Recognition of tomato-family Rcd1 by a helical minibinder

The target is the cell differentiation protein Rcd1 from Solanum, or possibly one domain of it.

Target sequence: MLLLEVTSVYRKFSPSMLSMREATRVCCALALFQVLANNPETRRGLIKAKIPCYFYPFLKPCEDHDEPLEHVRITTLGVLGDLTKFDDPYGSQALHLFLESEVVPLCLKCMDACDEMSRKLATLIVMKILTQESGLTYCCATPERFFAIVQVLR

The binder is a 92-residue protein with three helices.

Starting sequence: GIEKLLELFDDYGKIMTKVLVILIKAADGDDDNDDDKKELVKEIEELKKAMKKAVKEVEKSGDEDDDDKSNVKLAKYKVLILDEAKDMVENL

Predicted structure:
């Protein structure tokens, strides 16, 4: 049910196609996923099933003031932020999923080119990842990653 | 002020948890929840009212920094989500 609500807007996820009503429905579904992300048992389930990968299309940066897309992006970053609790017994699975996926590059783009709230939330996610040894190793593994992170954090 | 708004964000999380529980019960075919639905709708309306009031208090002070503006925007988005959640619960 919740996943169907999220995927229902994929074809409309360009700045001009999504209404505020449609965005709010998706954000309500995302807020319910956030409830699941705040509970350790259900958080493990979300990570194990790789559910966060369905949210990545919502992180596309938009420099225009497109309020429906901004609402979806901010809510999505909130869900991902709550999944950055890497200090529980399954935290390494969550970190591994994030480092294998587009999350870090997408968050860096949000930090560079999005509204103030999206930038703050994306920064918190990146900082949580960087406080982990393997996250820091990933970010320093190539000069391109290192310079991209430094550039955005300036 | 802003402290009250942050307290309401905590209440928001609790209310959305109740929304999820009721939706799961309805999906499992458990229809015997009418009293719980009515109470949750009341709680949602009370939280919406409290958040709108707290947003007006922060905006009225006229001394908003960047963090205050961000929290006001976040609260306005949460009010929209609460309105949608109420509609979902009412239509179960």

The site is a helical surface. It includes a largely nonpolar stretch of the target (Cys27, Cys28, Ala31, Leu32, Val35 and Leu36) with Arg21 and Arg25 nearby, a group around Glu70, His71 and Ile74, and a patch formed by Glu116, Met117 and Lys120. The binder meets it with its first and third helices. Nothing here is measured in a laboratory: both the structures and the effects on binding are computed predictions. All substitutions are in the binder, and each design is compared with the parent, the best sequence up to that point.

The first design combines Met16Ile, Lys73Asn, Tyr77Leu and Leu80Tyr, and computed binding goes down sharply. No reliable pose emerges, so only the old contacts can be read. In the parent, Met16 rests on target Leu32, Lys73 forms a salt bridge with target Glu70, and Leu80 lies against target His71. Tyr77 spans target Met20, Glu67, His71 and Ile74 and hydrogen-bonds to Glu70. Leucine has neither its reach nor its hydroxyl, though any of the four changes could be responsible.

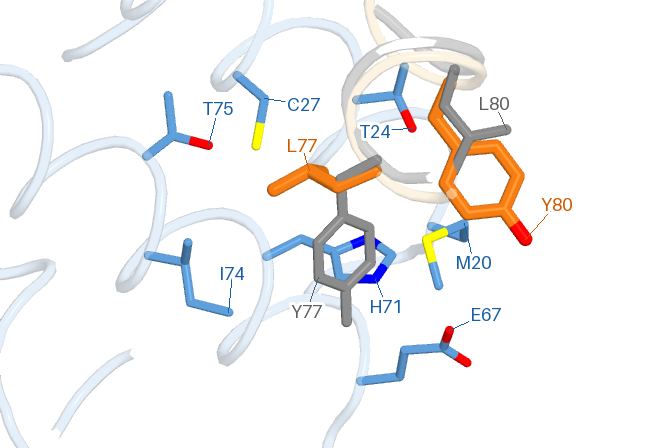
Tyr77Leu and Leu80Tyr near target Met20, Glu67, His71 and Ile74, with old side chains gray, new ones orange and target residues blue. The close-ups each come from a single predicted structure, whose polar contacts are dashed; the description keeps to bonds found in a majority of the models.

With Asp36Pro and Asp66Ser, computed binding stays about level. Position 36, in the second helix, has no lasting contact with the target. Ser66, in the third, replaces a like-charge approach to target Glu116 with a hydrogen bond, while Tyr77 loses its contact with target Ile74. The better local chemistry brings no net gain, and the parent is retained.

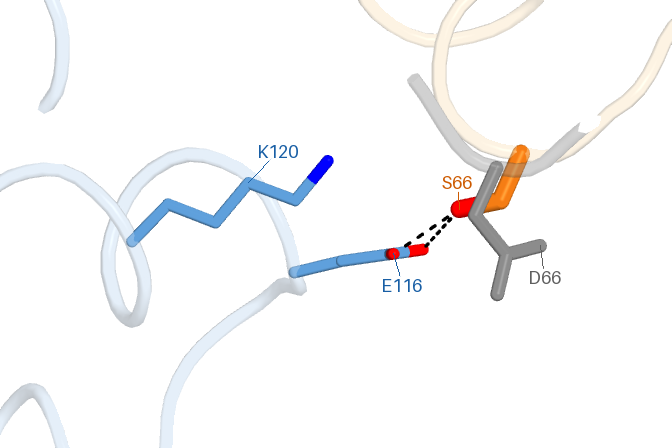
Asp66Ser beside target Glu116 and Lys120.

Leu20Met and Glu84Leu send computed binding down. Methionine covers the same target residues as Leu20 did: Leu32, Val35 and Leu36. Leu84 lies on target Thr24, Arg25 and Cys28 but cannot keep the glutamate's salt bridge to Arg21. Losing a charged group on this polar edge may be the cost, although Tyr77 and Leu80 also lose some packing.

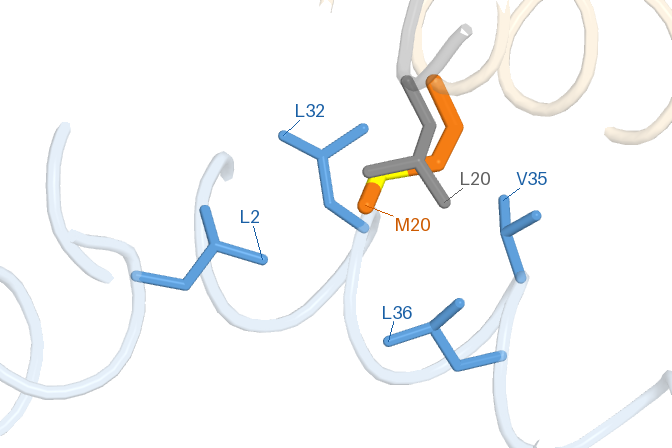
Leu20Met with target Leu32, Val35 and Leu36.

The next design carries Lys73Thr, Leu74Phe, Tyr77Phe and Met88Ile. Computed binding goes down by a wide margin. Phe74 adds target Leu121 to the existing contact with Met117, but Thr73 and Phe77 give up the salt bridge and hydrogen bond to target Glu70. Asp67 also parts from target Lys120, and position 88 still only grazes the target. Added nonpolar bulk seems a poor exchange for these polar pairings.

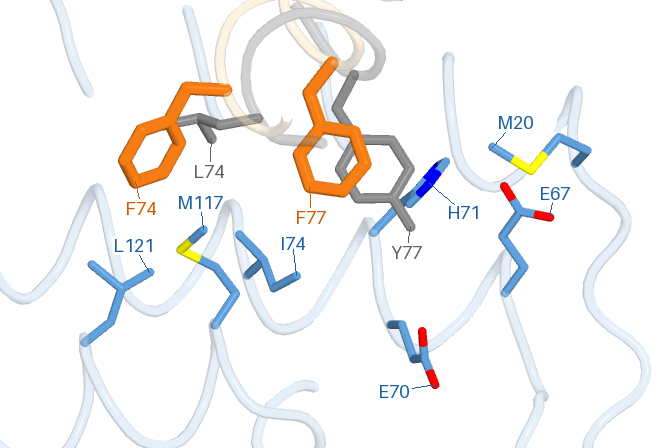
Tyr77Phe and Leu74Phe among target Glu70, His71, Ile74, Met117 and Leu121.

Lys4Arg and Ser70Asp leave computed binding essentially unchanged. Position 4 lies outside the interface. Where Ser70 only brushed the target, Asp70 meets target Met117 and pairs with Lys120. Meanwhile Tyr77 loses its contacts with target Met20 and Glu67 and its hydrogen bond to Glu70. Gains and losses may cancel, and neither substitution is kept.

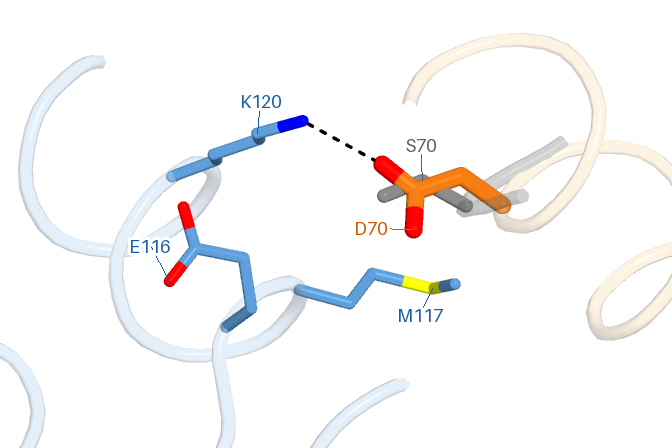
Ser70Asp facing target Glu116, Met117 and Lys120.

When Leu20Lys, Ser70Ala, Leu74Ile and Tyr77Leu are made together, computed binding goes down. Lys20 still reaches target Val35 and Leu36, but it loses Leu32 and brings a charge to a nonpolar patch. Leu77 retains only target His71 from the tyrosine's broad footprint. Positions 70 and 74 remain near target Met117, so thinner packing at 20 and 77 is the likelier explanation.

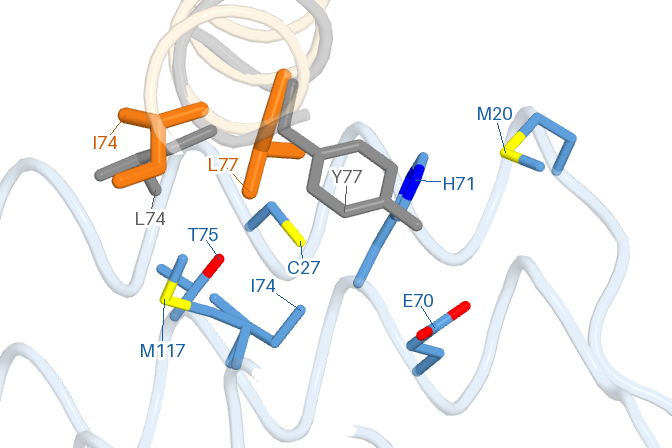
Tyr77Leu and Leu74Ile with target Glu70, His71, Ile74 and Met117.

Asp31Thr and Glu84Arg come next, and computed binding goes up. Position 31 sits in a loop, clear of the target. Arg84 keeps the packing against target Arg25 and Cys28 and exchanges the salt bridge to target Arg21 for one to Glu5, despite the like charge of Arg25 nearby. A long side chain with a charged tip appears to suit this edge, though the loop change may also contribute. This design becomes the parent.

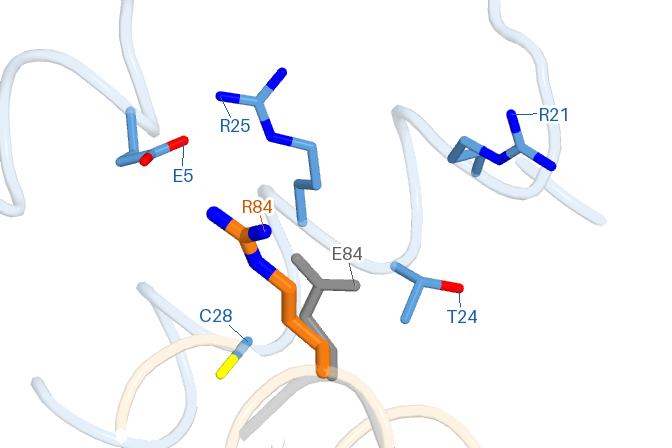
Glu84Arg among target Glu5, Arg21, Arg25 and Cys28.

For Thr17Glu, Leu74Tyr, Tyr77Glu and Arg84Gln, computed binding goes down steeply. The model cannot place the binder with confidence. In the parent, Thr17 touches target Val35 and Leu74 touches target Met117, both nonpolar partners for what are now more polar groups. Glu77 would put an acid near target Glu67 and Glu70, and Gln84 lacks the charge that paired with target Glu5. Each is a plausible liability.

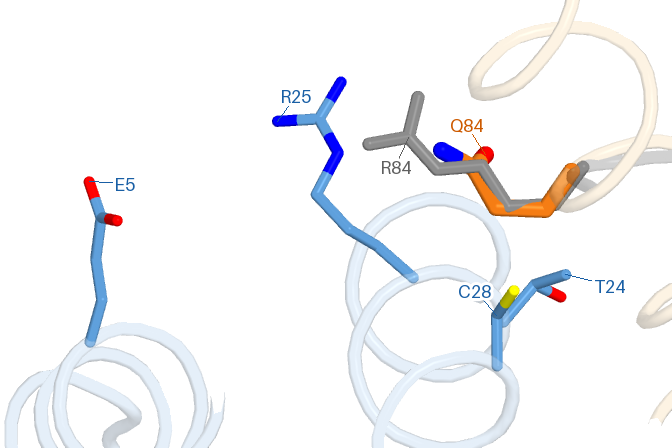
Arg84Gln near target Glu5, Arg25 and Cys28.

Leu20Met, Lys73Arg, Leu74Ile and Arg84Leu also take computed binding far down. The first three preserve their contacts, including the salt bridge from position 73 to target Glu70. Leu84 packs against target Thr24, Arg25 and Cys28 but loses the pairing with Glu5. Other contacts shuffle, with Val19 leaving target Leu32 and Ile81 leaving target Ala31. Leucine at 84 again accompanies a loss, but again alongside methionine at 20, so their effects cannot be separated.

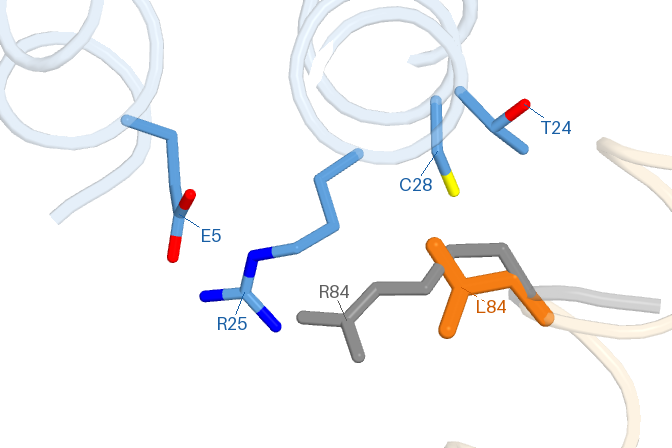
Arg84Leu with target Glu5, Thr24, Arg25 and Cys28.

With Leu20Glu, Leu74Ile, Tyr77Val and Met88Leu, computed binding goes down heavily, and no dependable complex is predicted. In the old pose, Glu20 would press a charge against target Leu32, Val35 and Leu36, where giving up water is costly. Valine is probably too short to cover the surface that Tyr77 occupied.

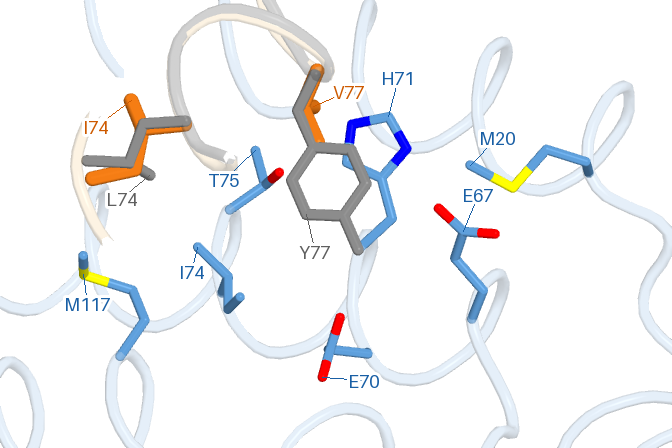
Tyr77Val and Leu74Ile laid onto the parent's pose, near target Glu70, His71, Ile74 and Met117.

Another design joins Met16Gln, Asp67Glu, Leu74Ile and Arg84Gly. Computed binding goes a long way down. Gln16 only skims target Leu32, on which methionine rested, and Glu67 fails to keep the salt bridge with target Lys120 despite having the same charge. Ile74 stays on target Met117. Gly84 gives up nearly all the arginine's contacts and may also loosen the helix. The interface appears to thin in several places at once.

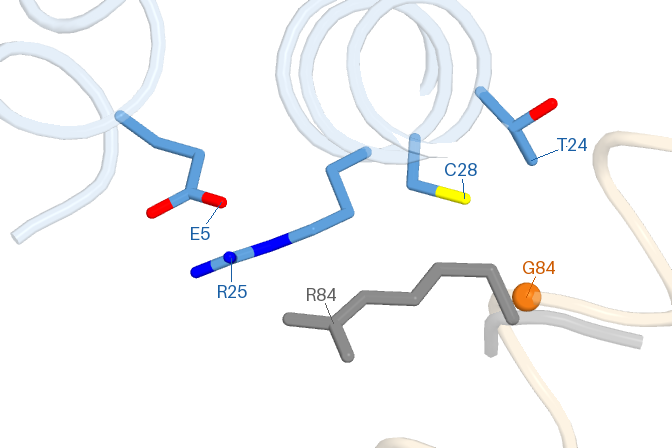
Arg84Gly opposite target Glu5, Arg25 and Cys28.

Met16Gln, Asp66Ser, Ile81Val and Ala85Gly drive computed binding down sharply, leaving no trustworthy pose. In the parent, Ile81 fits against target Cys27, Cys28 and Ala31, with Ala85 at the edge of Cys28. Shortening both could leave a gap, while glutamine makes the contact with target Leu32 more polar. Asp66Ser, tolerated earlier, is the least likely cause.

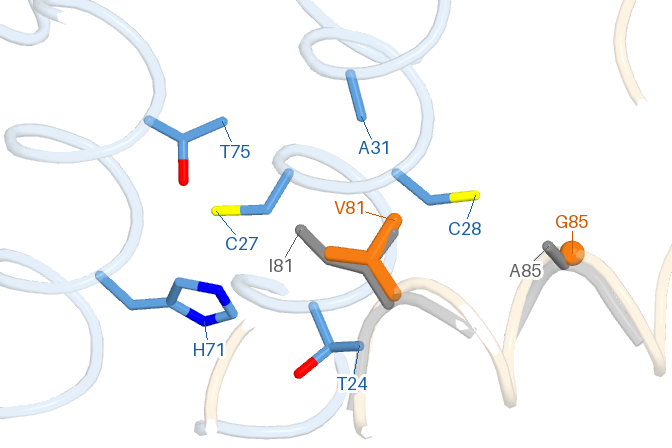
Ile81Val and Ala85Gly laid onto the parent's pose, near target Cys27, Cys28 and Ala31.

After Asp35Lys and Leu92Ala, computed binding holds roughly steady. Neither position, one in the second helix and one at the chain's end, makes a persistent contact before or after. Even a charge reversal seems to matter little there, and the parent stands.

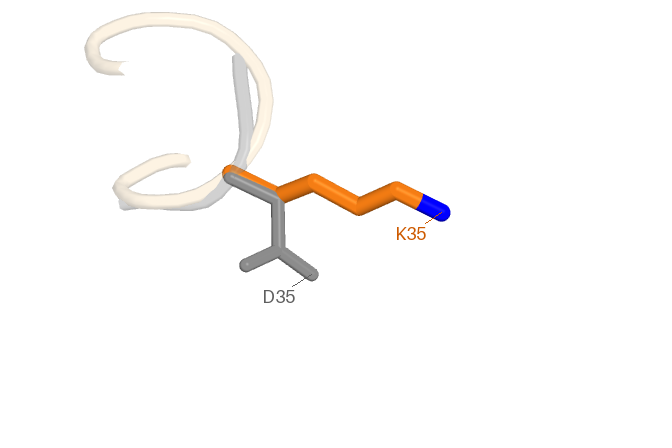
Asp35Lys, with no target residue close enough to be drawn.

Gly13Gln, Ile24Thr, Asn71Tyr and Met88Gln are introduced together, and computed binding goes up. Tyr71 settles on target Met117, which the asparagine did not engage, and Ser70 now lies against target Glu116 and Met117. Aromatic rings pair well with methionine, so this is a plausible source of the gain. Gln13 lightly touches target Gln34, Val35 and Asn38 and may steady the first helix better than glycine. Thr24 makes no lasting contact, and Gln88 only grazes target Cys28. Arg84 loses its salt bridge to target Glu5, which is therefore dispensable here. All four substitutions pass into the new parent.

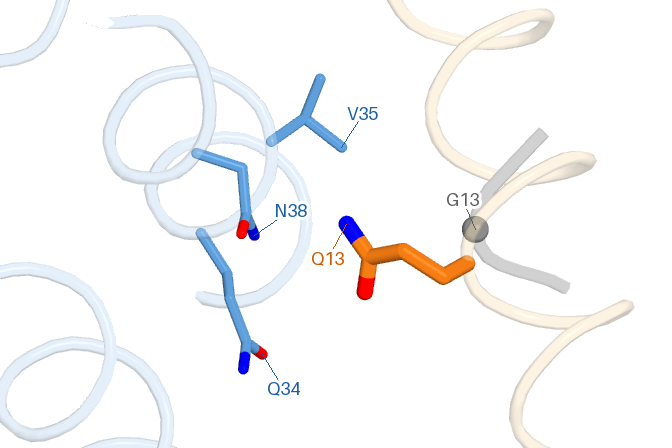
Gly13Gln beside target Gln34, Val35 and Asn38.

Asp66Tyr, Asp67Leu, Tyr71Met and Leu80Phe bring computed binding down drastically, and the binder's position becomes uncertain. Leu67 cannot form the salt bridge to target Lys120, and Met71 removes the ring from target Met117. Phe80 adds bulk where leucine already met target Met20. Making this face more nonpolar does not seem to compensate for the specific pairings removed.

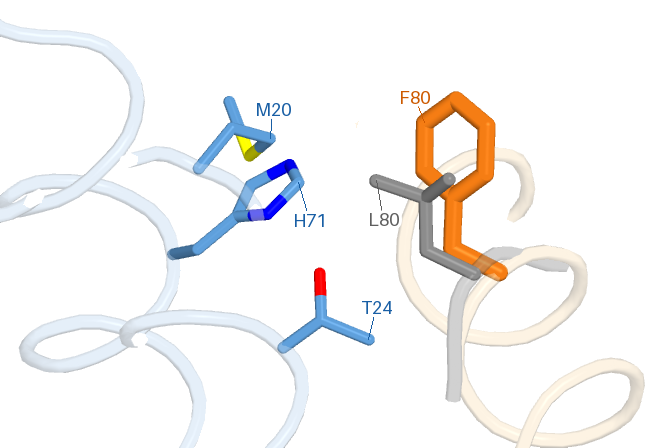
Leu80Phe near target Met20, Thr24 and His71.

With Gln13Gly, Asp66Ser, Ser70Asp and Asp87Ser, computed binding goes down. Gly13 loses the glutamine's light contacts, while positions 66 and 87 change little at the interface. Asp70 again pairs with target Lys120, but it sits near the like-charged Glu116, and Tyr71 comes off target Met117. An aspartate that was tolerated in the starting design may conflict with the tyrosine now beside it.

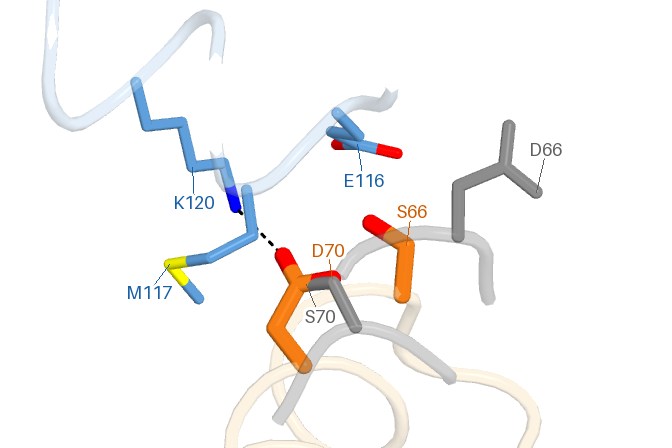
Ser70Asp and Asp66Ser with target Glu116, Met117 and Lys120.

Asp66Ser, Ser70Gly, Tyr77Phe and Gln88Tyr make computed binding go down greatly. Ser66 and Gly70 have no lasting contact with the target. Phe77 loses the hydrogen bond to target Glu70 and shifts toward Met20, Thr24 and Cys27, while Lys73 loses its packing against target Glu70. Tyr88 gains a hydrogen bond to target Glu5 and rests on Cys28, but this apparently cannot offset the disturbance along the third helix.

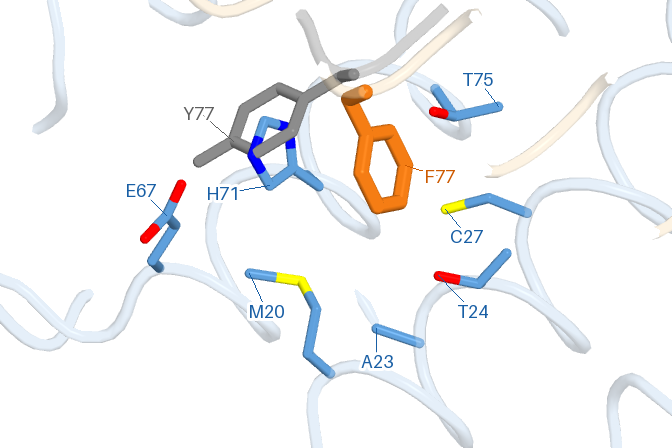
Tyr77Phe among target Met20, Thr24, Cys27 and His71.

The best design overall carries Gly13Gln, Ile24Thr, Asp31Thr, Asn71Tyr, Glu84Arg and Met88Gln. Its computed binding is far above that of the starting design, and its interface is predicted with confidence.

Final sequence: GIEKLLELFDDYQKIMTKVLVILTKAADGDTDNDDDKKELVKEIEELKKAMKKAVKEVEKSGDEDDDDKSYVKLAKYKVLILDRAKDQVENL

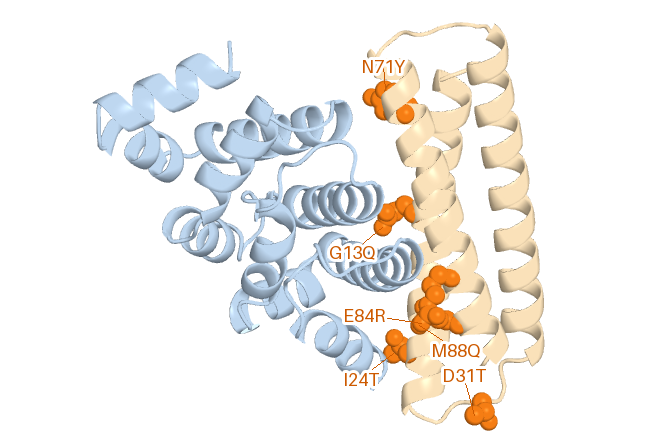
The final complex, with the target pale blue, the binder pale orange and side chains that differ from the start shown as orange spheres.

Because the substitutions came in groups, the role of any one position remains an inference. On the binder's first helix, the predictions favor Met16, Thr17, Val19 and Leu20 as a largely nonpolar cover for target Leu32, Val35 and Leu36. On the third, they favor Ile81 against target Cys27 and Cys28, Leu80 against target Met20, and Leu74 and Tyr71 on target Met117. Tyr77 offers a ring to target His71 and Ile74 and a hydroxyl to Glu70, and every design that replaces it loses computed binding. Around these, the preferred charged residues are Lys73 for target Glu70, Asp67 for target Lys120, and a long side chain, best arginine, at 84.

The predictions argue against charged or polar replacements at 16 and 20, smaller side chains at 77 and 81, glycine along the contact face of the third helix, and trading polar pairings for nonpolar bulk. An added salt bridge or hydrogen bond brings little predicted benefit when neighboring contacts are lost with it.